Antibody Fv variants against a putative phage repressor from Nonomuraea

The binder covers a patch of strands, loops and a short helix on a putative phage repressor from Nonomuraea, where aromatic side chains lie among acidic and polar ones. All structures and binding effects here are computed, and none of these antibody Fv designs has been made or tested.

Target: MTMRVRVEGDSMRPALVPGDWLLVRRGATVHPGDLVVARLPDDPDRLIVKRAQWHGADGWWLESDNQRASGRRDSWDFGPVQDIVGRVVLRYWPLLRRAPGKR

Starting design: VH: QVQLVESGGGVVRPGRSLRLSCAASGFTFSSHSMNWVRQAPGKGLEWVAYIPSRGNIIYYRDSVKGRFTISRDDSKNTLYLQMNSLRTEDTAVYYCARTPSIVIDSSGNRKTGSVWGLGTTVTVSS VL: DIVMTQSPLSLSVTPGEPASISCRSSQSLQQSPEHNLLDWYLQKPGHSPQLLIYHGSNRASGVPDRFSGSGSGTEYTLKISRVEAEDVGVYYCMQTIKFPPTFGQGTKLEIK

This is the structural model for those sequences.
Amino acid sequence: MTMRVRVEGDSMRPALVPGDWLLVRRGATVHPGDLVVARLPDDPDRLIVKRAQWHGADGWWLESDNQRASGRRDSWDFGPVQDIVGRVVLRYWPLLRRAPGKR
Amino acid sequence: QVQLVESGGGVVRPGRSLRLSCAASGFTFSSHSMNWVRQAPGKGLEWVAYIPSRGNIIYYRDSVKGRFTISRDDSKNTLYLQMNSLRTEDTAVYYCARTPSIVIDSSGNRKTGSVWGLGTTVTVSS
Amino acid sequence: DIVMTQSPLSLSVTPGEPASISCRSSQSLQQSPEHNLLDWYLQKPGHSPQLLIYHGSNRASGVPDRFSGSGSGTEYTLKISRVEAEDVGVYYCMQTIKFPPTFGQGTKLEIK
Repeated sequence: MTMRVRVEGDSMRPALVPGDWLLVRRGATVHPGDLVVARLPDDPDRLIVKRAQWHGADGWWLESDNQRASGRRDSWDFGPVQDIVGRVVLRYWPLLRRAPGKR
Repeated sequence: QVQLVESGGGVVRPGRSLRLSCAASGFTFSSHSMNWVRQAPGKGLEWVAYIPSRGNIIYYRDSVKGRFTISRDDSKNTLYLQMNSLRTEDTAVYYCARTPSIVIDSSGNRKTGSVWGLGTTVTVSS
Repeated sequence: DIVMTQSPLSLSVTPGEPASISCRSSQSLQQSPEHNLLDWYLQKPGHSPQLLIYHGSNRASGVPDRFSGSGSGTEYTLKISRVEAEDVGVYYCMQTIKFPPTFGQGTKLEIK
């Protein structure tokens, strides 16, 4: 039960950059520190990729790796999320990529 | 400033109904989960109900399940608690509370702070 | 339900002296080494509760540094290094790891 997701936007730099393709295992157990795919709470048709921080009673606290990204949408904006689509298990494309520039 | 203000409390006989409202201001209400918490006179805090930002996974404490309904109207920035079949043990001050207790300021800095309303008093007596 | 047990239930302290309140849970509240899902609240007389400490040890915004939290797993402690008159009220611990969220019984702090 896997799906493929393309990264858009800069919110997960430097780990992920726009154009990266991810392999996502749906329904996988999530642990603190995992990259996950979730639905945006106020627009559930839109998927987001975030880092899971902790799981409380009301769901996972999700954060962007790049807090300077404009329009960042994570748990600081919308709180915990209960509906995790899946866990990112691999960035499989591009095959060879240097780390993005620091500035 | 961030603020929650409850209203709709009162004195009623057992078996009657009340509807509590909680007016929110100073934050994006539609993006936050909300709770009702109550405190009986001279007693501790007791969680009552939870509604997430999507309104899709609602929880109640067992003693109010089937009698109370939490709801929200995001266009009015208002949280509601419909309380039916009220009992004397429902007598309490009712607070609305925003969860999570962490917020981001305009500079992107993470700050901590719970947001609780001032409370509204419900008295159920014969 | 996760039972939260506070000790002591009341505390009378001379101004300027330290105070210590403990909270024990019937199940672990530790999600990871950094995340203990235990919060401390103070309810001053006539007021709604206010957050002091979140996740076991992190002070909320605007909380004086004389308040500190520690502990992990099932045992947690709130310490006040020097009690001031404004610290009077009832202190509650609360877990947020599972529904229903549950509070300790409260610890009433008074000035001698």

Numbering is sequential along each chain. At the start, the light chain meets target Trp54, His55, Ala57 and Asp58. Heavy-chain CDR-H3 lies against target Trp61 and Trp76, while CDR-H2 reaches target Asp58, Gln82 and Asp83. Each step is compared with the working design, the best variant up to that point.

The first step, light-chain I97L, changes a CDR-L3 residue whose backbone hydrogen-bonds to that of target Ala57. Predicted binding is about the same, and isoleucine stays. Leucine keeps the bond, which involves no side-chain atoms.

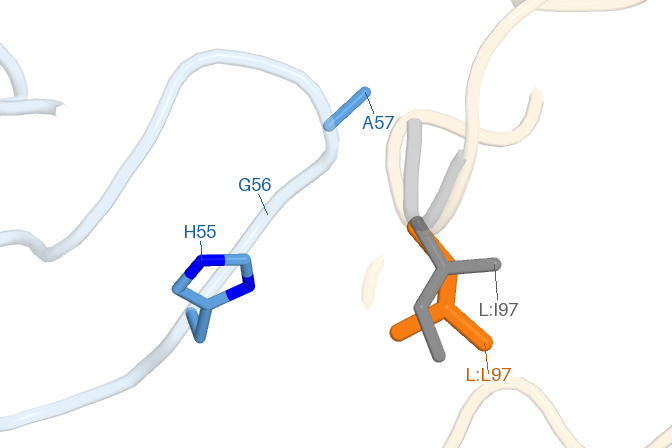
Light-chain I97L, with the old side chain in gray, the new one in orange, and target His55, Gly56 and Ala57 in blue. Throughout, dashed lines are the polar contacts of just the one model drawn; the description keeps to bonds found in a majority of the models.

Heavy-chain S53D puts an acid in CDR-H2, where serine just grazes target Pro41. The variant ranks far lower and cannot be placed reliably. A charge may be poorly tolerated beside this nonpolar part of the target.

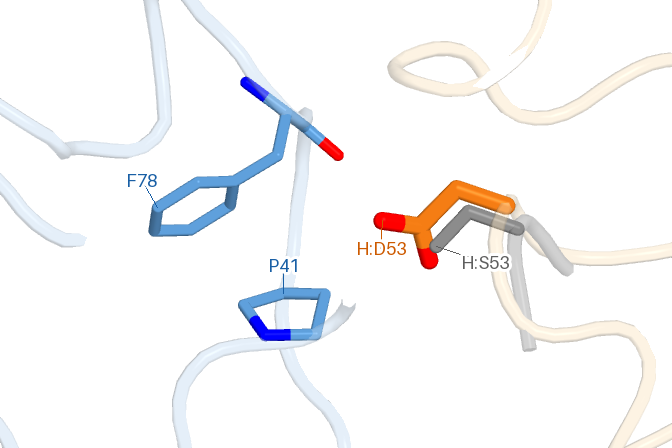
Heavy-chain S53D laid onto the earlier pose, near target Pro41 and Phe78.

In CDR-L1, light-chain H35Y replaces a histidine resting against target Trp54. The change is expected to hurt. The resulting pose is uncertain, but the larger ring may not fit beside the tryptophan.

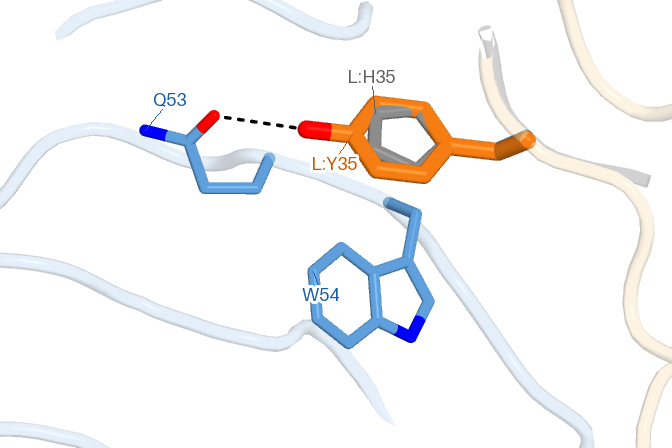
Light-chain H35Y beside target Gln53 and Trp54.

Light-chain K98E reverses the charge of a CDR-L3 residue in marginal contact with target Ala57. The modelled interaction gets weaker, with no dependable pose. So slight a contact explains little, though repulsion from the target's acidic residues is possible.

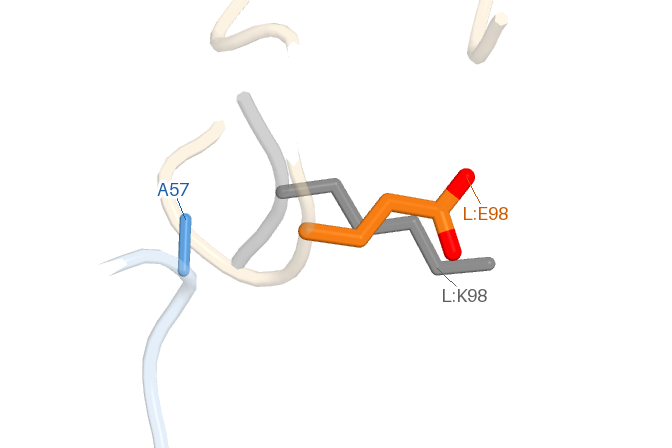
Light-chain K98E near target Ala57.

Heavy-chain Y50A removes a CDR-H2 ring that lies against target Asp58. This variant is predicted to bind worse. Its placement is unclear, but alanine is probably too short to supply the same packing.

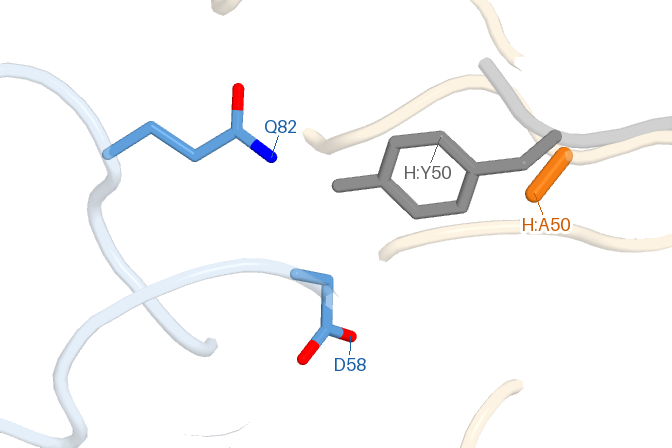
Heavy-chain Y50A laid onto the earlier pose, with target Asp58 and Gln82.

Heavy-chain R110M alters a CDR-H3 arginine that hydrogen-bonds to target Gln67 and leans on both Gln67 and Trp76. It ranks lower, and its contacts cannot be assigned. Methionine is long and flexible but lacks the charged, hydrogen-bonding tip, which may be what matters.

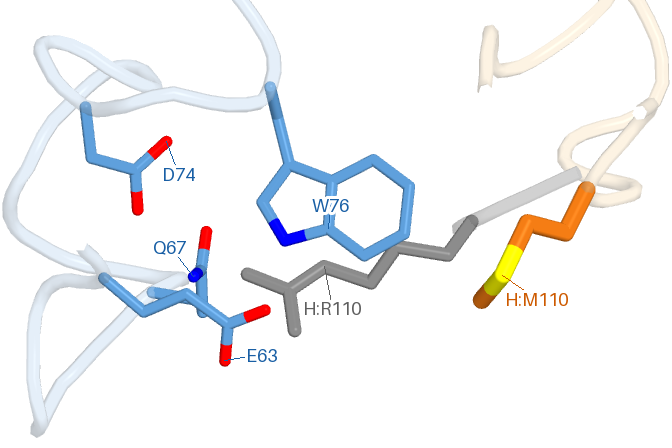
Heavy-chain R110M among target Glu63, Gln67, Asp74 and Trp76.

Heavy-chain R110I replaces the same arginine, next to target Gln67 and Trp76, with a branched side chain. Predicted binding is much weaker, again without a settled pose. Isoleucine loses reach as well as charge, which could explain why it fares worse than methionine.

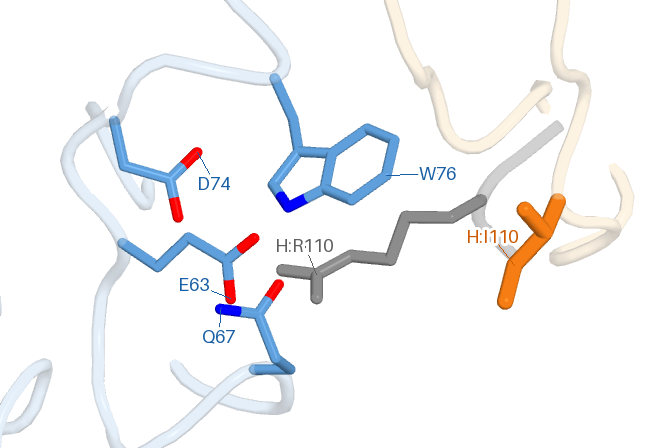
Heavy-chain R110I laid onto the earlier pose, with target Glu63, Gln67, Asp74 and Trp76.

Also in CDR-H3, heavy-chain I102F changes a residue in contact with target Trp76. The modelled interaction gets stronger, and this becomes the working design. Phenylalanine touches target Trp54, Trp61 and Trp76, suggesting that a flat ring fills this aromatic cluster better. Elsewhere, heavy-chain Arg54 trades its salt bridge with target Asp83 for contact with target Asp42.

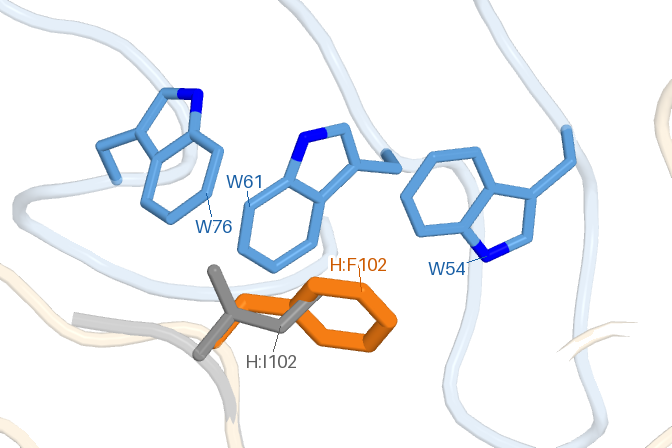
Heavy-chain I102F with target Trp54, Trp61 and Trp76.

Heavy-chain P52Y replaces a CDR-H2 proline that has no lasting contact with the target. The variant is predicted to bind more tightly and is carried forward. Tyrosine lies along target Val81, Gln82 and Asp83 and hydrogen-bonds to the Gln82 backbone, probably putting vacant surface to use. Heavy-chain Tyr50 also gains a hydrogen bond to target Gln82, heavy-chain His32 meets target Phe78, and heavy-chain Arg54 moves from target Asp42 to Pro44.

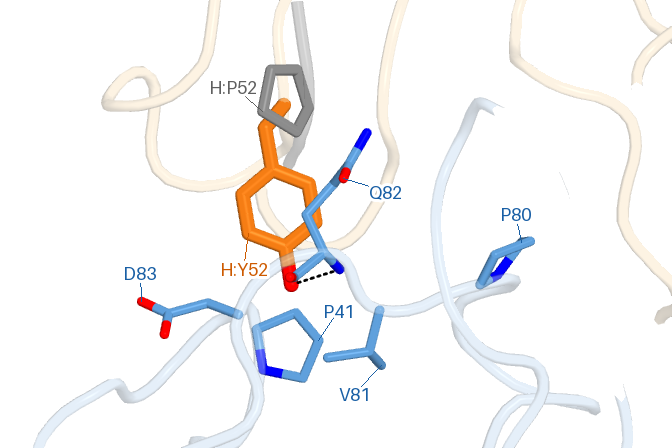
Heavy-chain P52Y, with the old binder laid onto the new pose, beside target Val81, Gln82 and Asp83.

Light-chain H55Y enlarges a CDR-L2 residue that sits against target Trp54. It ranks far below the working design. Although tyrosine keeps the contact and adds a hydrogen bond to Trp54, the pose shifts and light-chain Gln31 loses its bond to the backbone of target His55. The extra bulk may push the binder out of register.

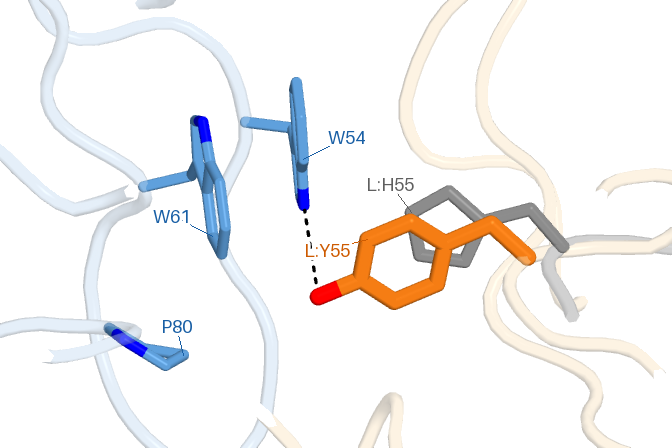
Light-chain H55Y with target Trp54, Trp61 and Pro80.

Heavy-chain R110I is now applied to the current working design, where the arginine bonds to target Gln67, touches Trp76 and lies near the like charge of target Arg72. The modelled interaction gets much weaker, and no clear pose emerges. Any relief from repulsion seems outweighed by the loss of arginine's contacts.

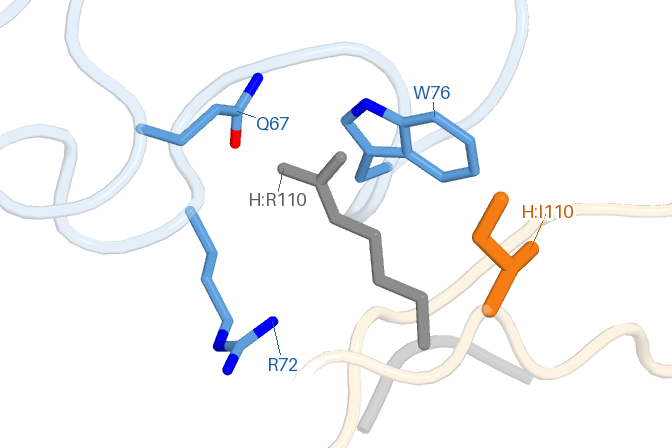
Heavy-chain R110I with target Gln67, Arg72 and Trp76.

Heavy-chain S101R lengthens a CDR-H3 residue that only brushes target Gly79. The change is expected to help and is kept. Arginine runs along target Phe78, Gly79 and Pro80 and hydrogen-bonds to the backbone of Asp77 and Phe78. Carbonyls exposed at the end of a helix are likely good partners for its positive tip. Heavy-chain Ser33 and Tyr50 gain bonds to target Asp58, as does heavy-chain Asn56 to target Asp83. Heavy-chain His32 leaves target Phe78, and light-chain Gln31 loses its bond to the target His55 backbone.

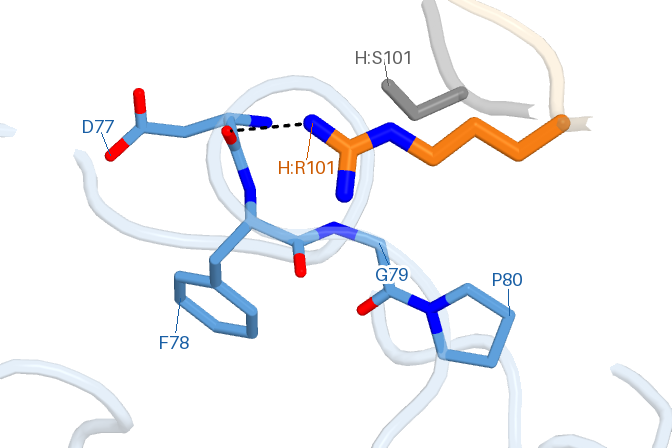
Heavy-chain S101R along target Asp77, Phe78, Gly79 and Pro80.

Heavy-chain R54K changes a CDR-H2 arginine that at this point touches target Pro41 and Pro44 and forms a salt bridge with Asp83. The ranking hardly moves, so arginine stays. Lysine keeps the bridge without the proline contacts, suggesting that charge is the main contribution here.

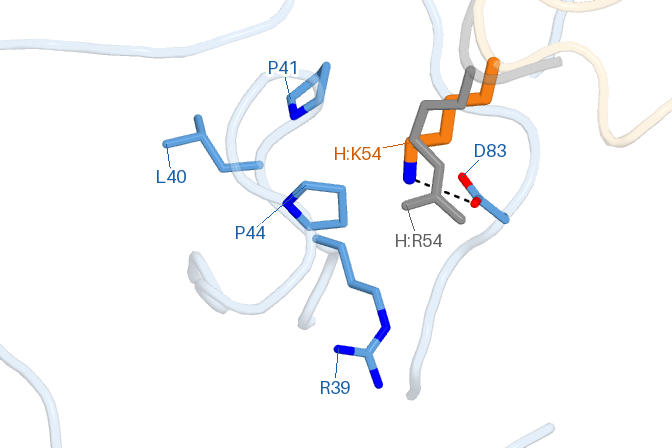
Heavy-chain R54K with target Pro41, Pro44 and Asp83.

Heavy-chain Y50N replaces the tyrosine that now rests on target Asp58 and hydrogen-bonds to both Asp58 and Gln82. The variant is predicted to bind far more weakly. Asparagine scarcely reaches either residue, and the bonds from heavy-chain Ser33 to target Asp58 and from light-chain Gln31 to target His55 disappear. Together with the alanine result, this points to a need for the ring's length and bulk.

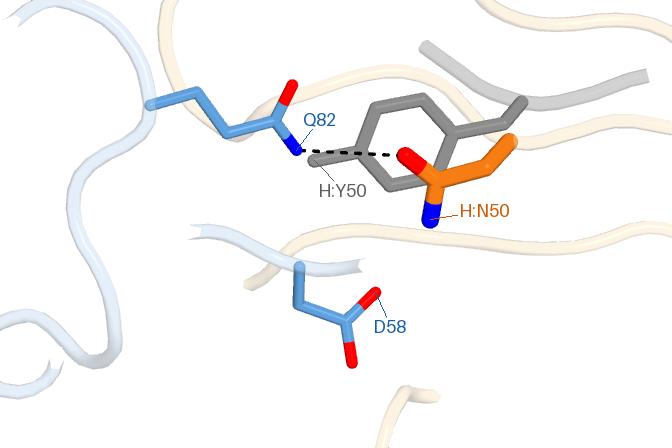
Heavy-chain Y50N with target Asp58 and Gln82.

In CDR-L3, light-chain P101K changes a proline with no consistent target contact. It ranks higher and joins the working design. Lysine forms a salt bridge with target Asp58, which gives up its hydrogen bonds to heavy-chain Ser33 and Tyr50. The charge pair apparently outweighs those bonds and a lost contact between heavy-chain Arg101 and target Pro80.

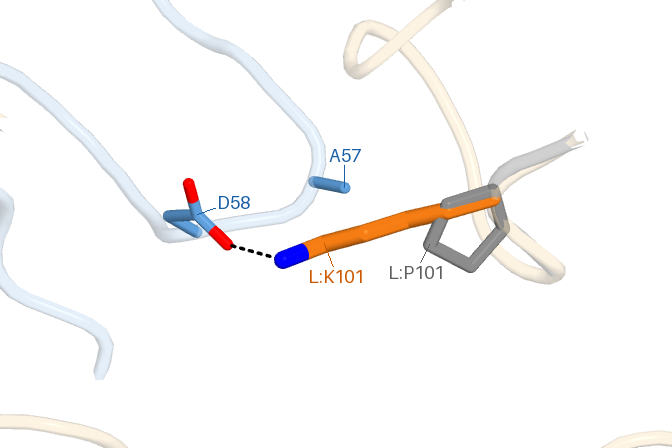
Light-chain P101K with target Ala57 and Asp58.

Heavy-chain R101G removes the side chain that bonds to the backbone of target Asp77 and Phe78 and covers Phe78 and Gly79. Predicted binding is worse, so arginine is retained. Glycine makes no stable contact, and the bonds from heavy-chain Asn56 to target Asp83 and light-chain His35 to target Trp54 are lost. New contacts elsewhere, including heavy-chain Ser31 with target Asp42, do not appear to compensate.

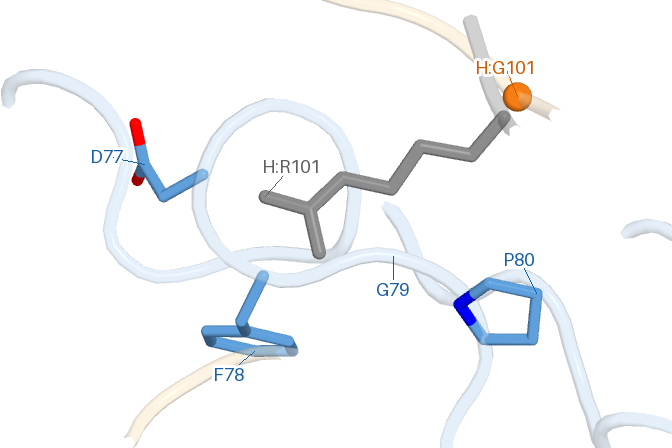
Heavy-chain R101G with target Asp77, Phe78, Gly79 and Pro80.

Heavy-chain S31H places a ring in CDR-H1, where serine now only skims target Phe78. The modelled interaction is essentially unchanged, and serine stays. Histidine touches target Asp42 and Phe78 and hydrogen-bonds to Asp42, so the contacts alone do not explain the lack of gain.

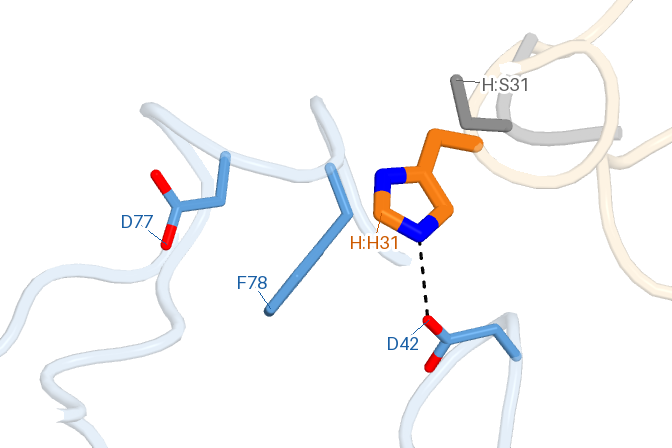
Heavy-chain S31H with target Asp42, Asp77 and Phe78.

The best design overall carries heavy-chain P52Y+S101R+I102F and light-chain P101K. It ranks far higher than the start, and its interface is predicted with confidence.

Final design: VH: QVQLVESGGGVVRPGRSLRLSCAASGFTFSSHSMNWVRQAPGKGLEWVAYIYSRGNIIYYRDSVKGRFTISRDDSKNTLYLQMNSLRTEDTAVYYCARTPRFVIDSSGNRKTGSVWGLGTTVTVSS VL: DIVMTQSPLSLSVTPGEPASISCRSSQSLQQSPEHNLLDWYLQKPGHSPQLLIYHGSNRASGVPDRFSGSGSGTEYTLKISRVEAEDVGVYYCMQTIKFPKTFGQGTKLEIK

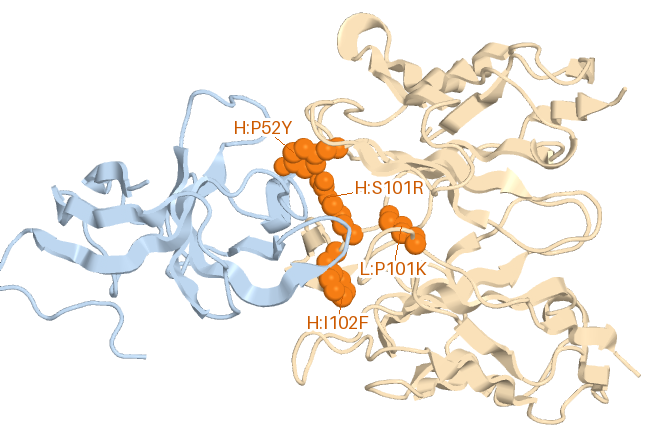
The final complex, with the target in pale blue, the binder in pale orange and the side chains that differ from the start as orange spheres.

The predictions favor aromatic side chains at three heavy-chain positions: Phe102 against target Trp61 and Trp76, Tyr52 along target Val81 and Gln82, and Tyr50 between target Asp58 and Gln82. They also favor long, positive side chains: light-chain Lys101 at target Asp58, heavy-chain Arg101 at the end of the target helix, heavy-chain Arg110 on target Trp76, and arginine or lysine at heavy-chain position 54 facing target Asp83. CDR-L3 holds target Ala57 through backbone bonds, with either isoleucine or leucine at light-chain position 97.

The same predictions argue against replacing light-chain His35 or His55 with tyrosine beside target Trp54, placing acids at heavy-chain position 53 or light-chain position 98, shortening heavy-chain Tyr50 or Arg101, and exchanging heavy-chain Arg110 for a nonpolar residue. An added hydrogen bond is not by itself a sign of better predicted binding, especially when the pose shifts with it.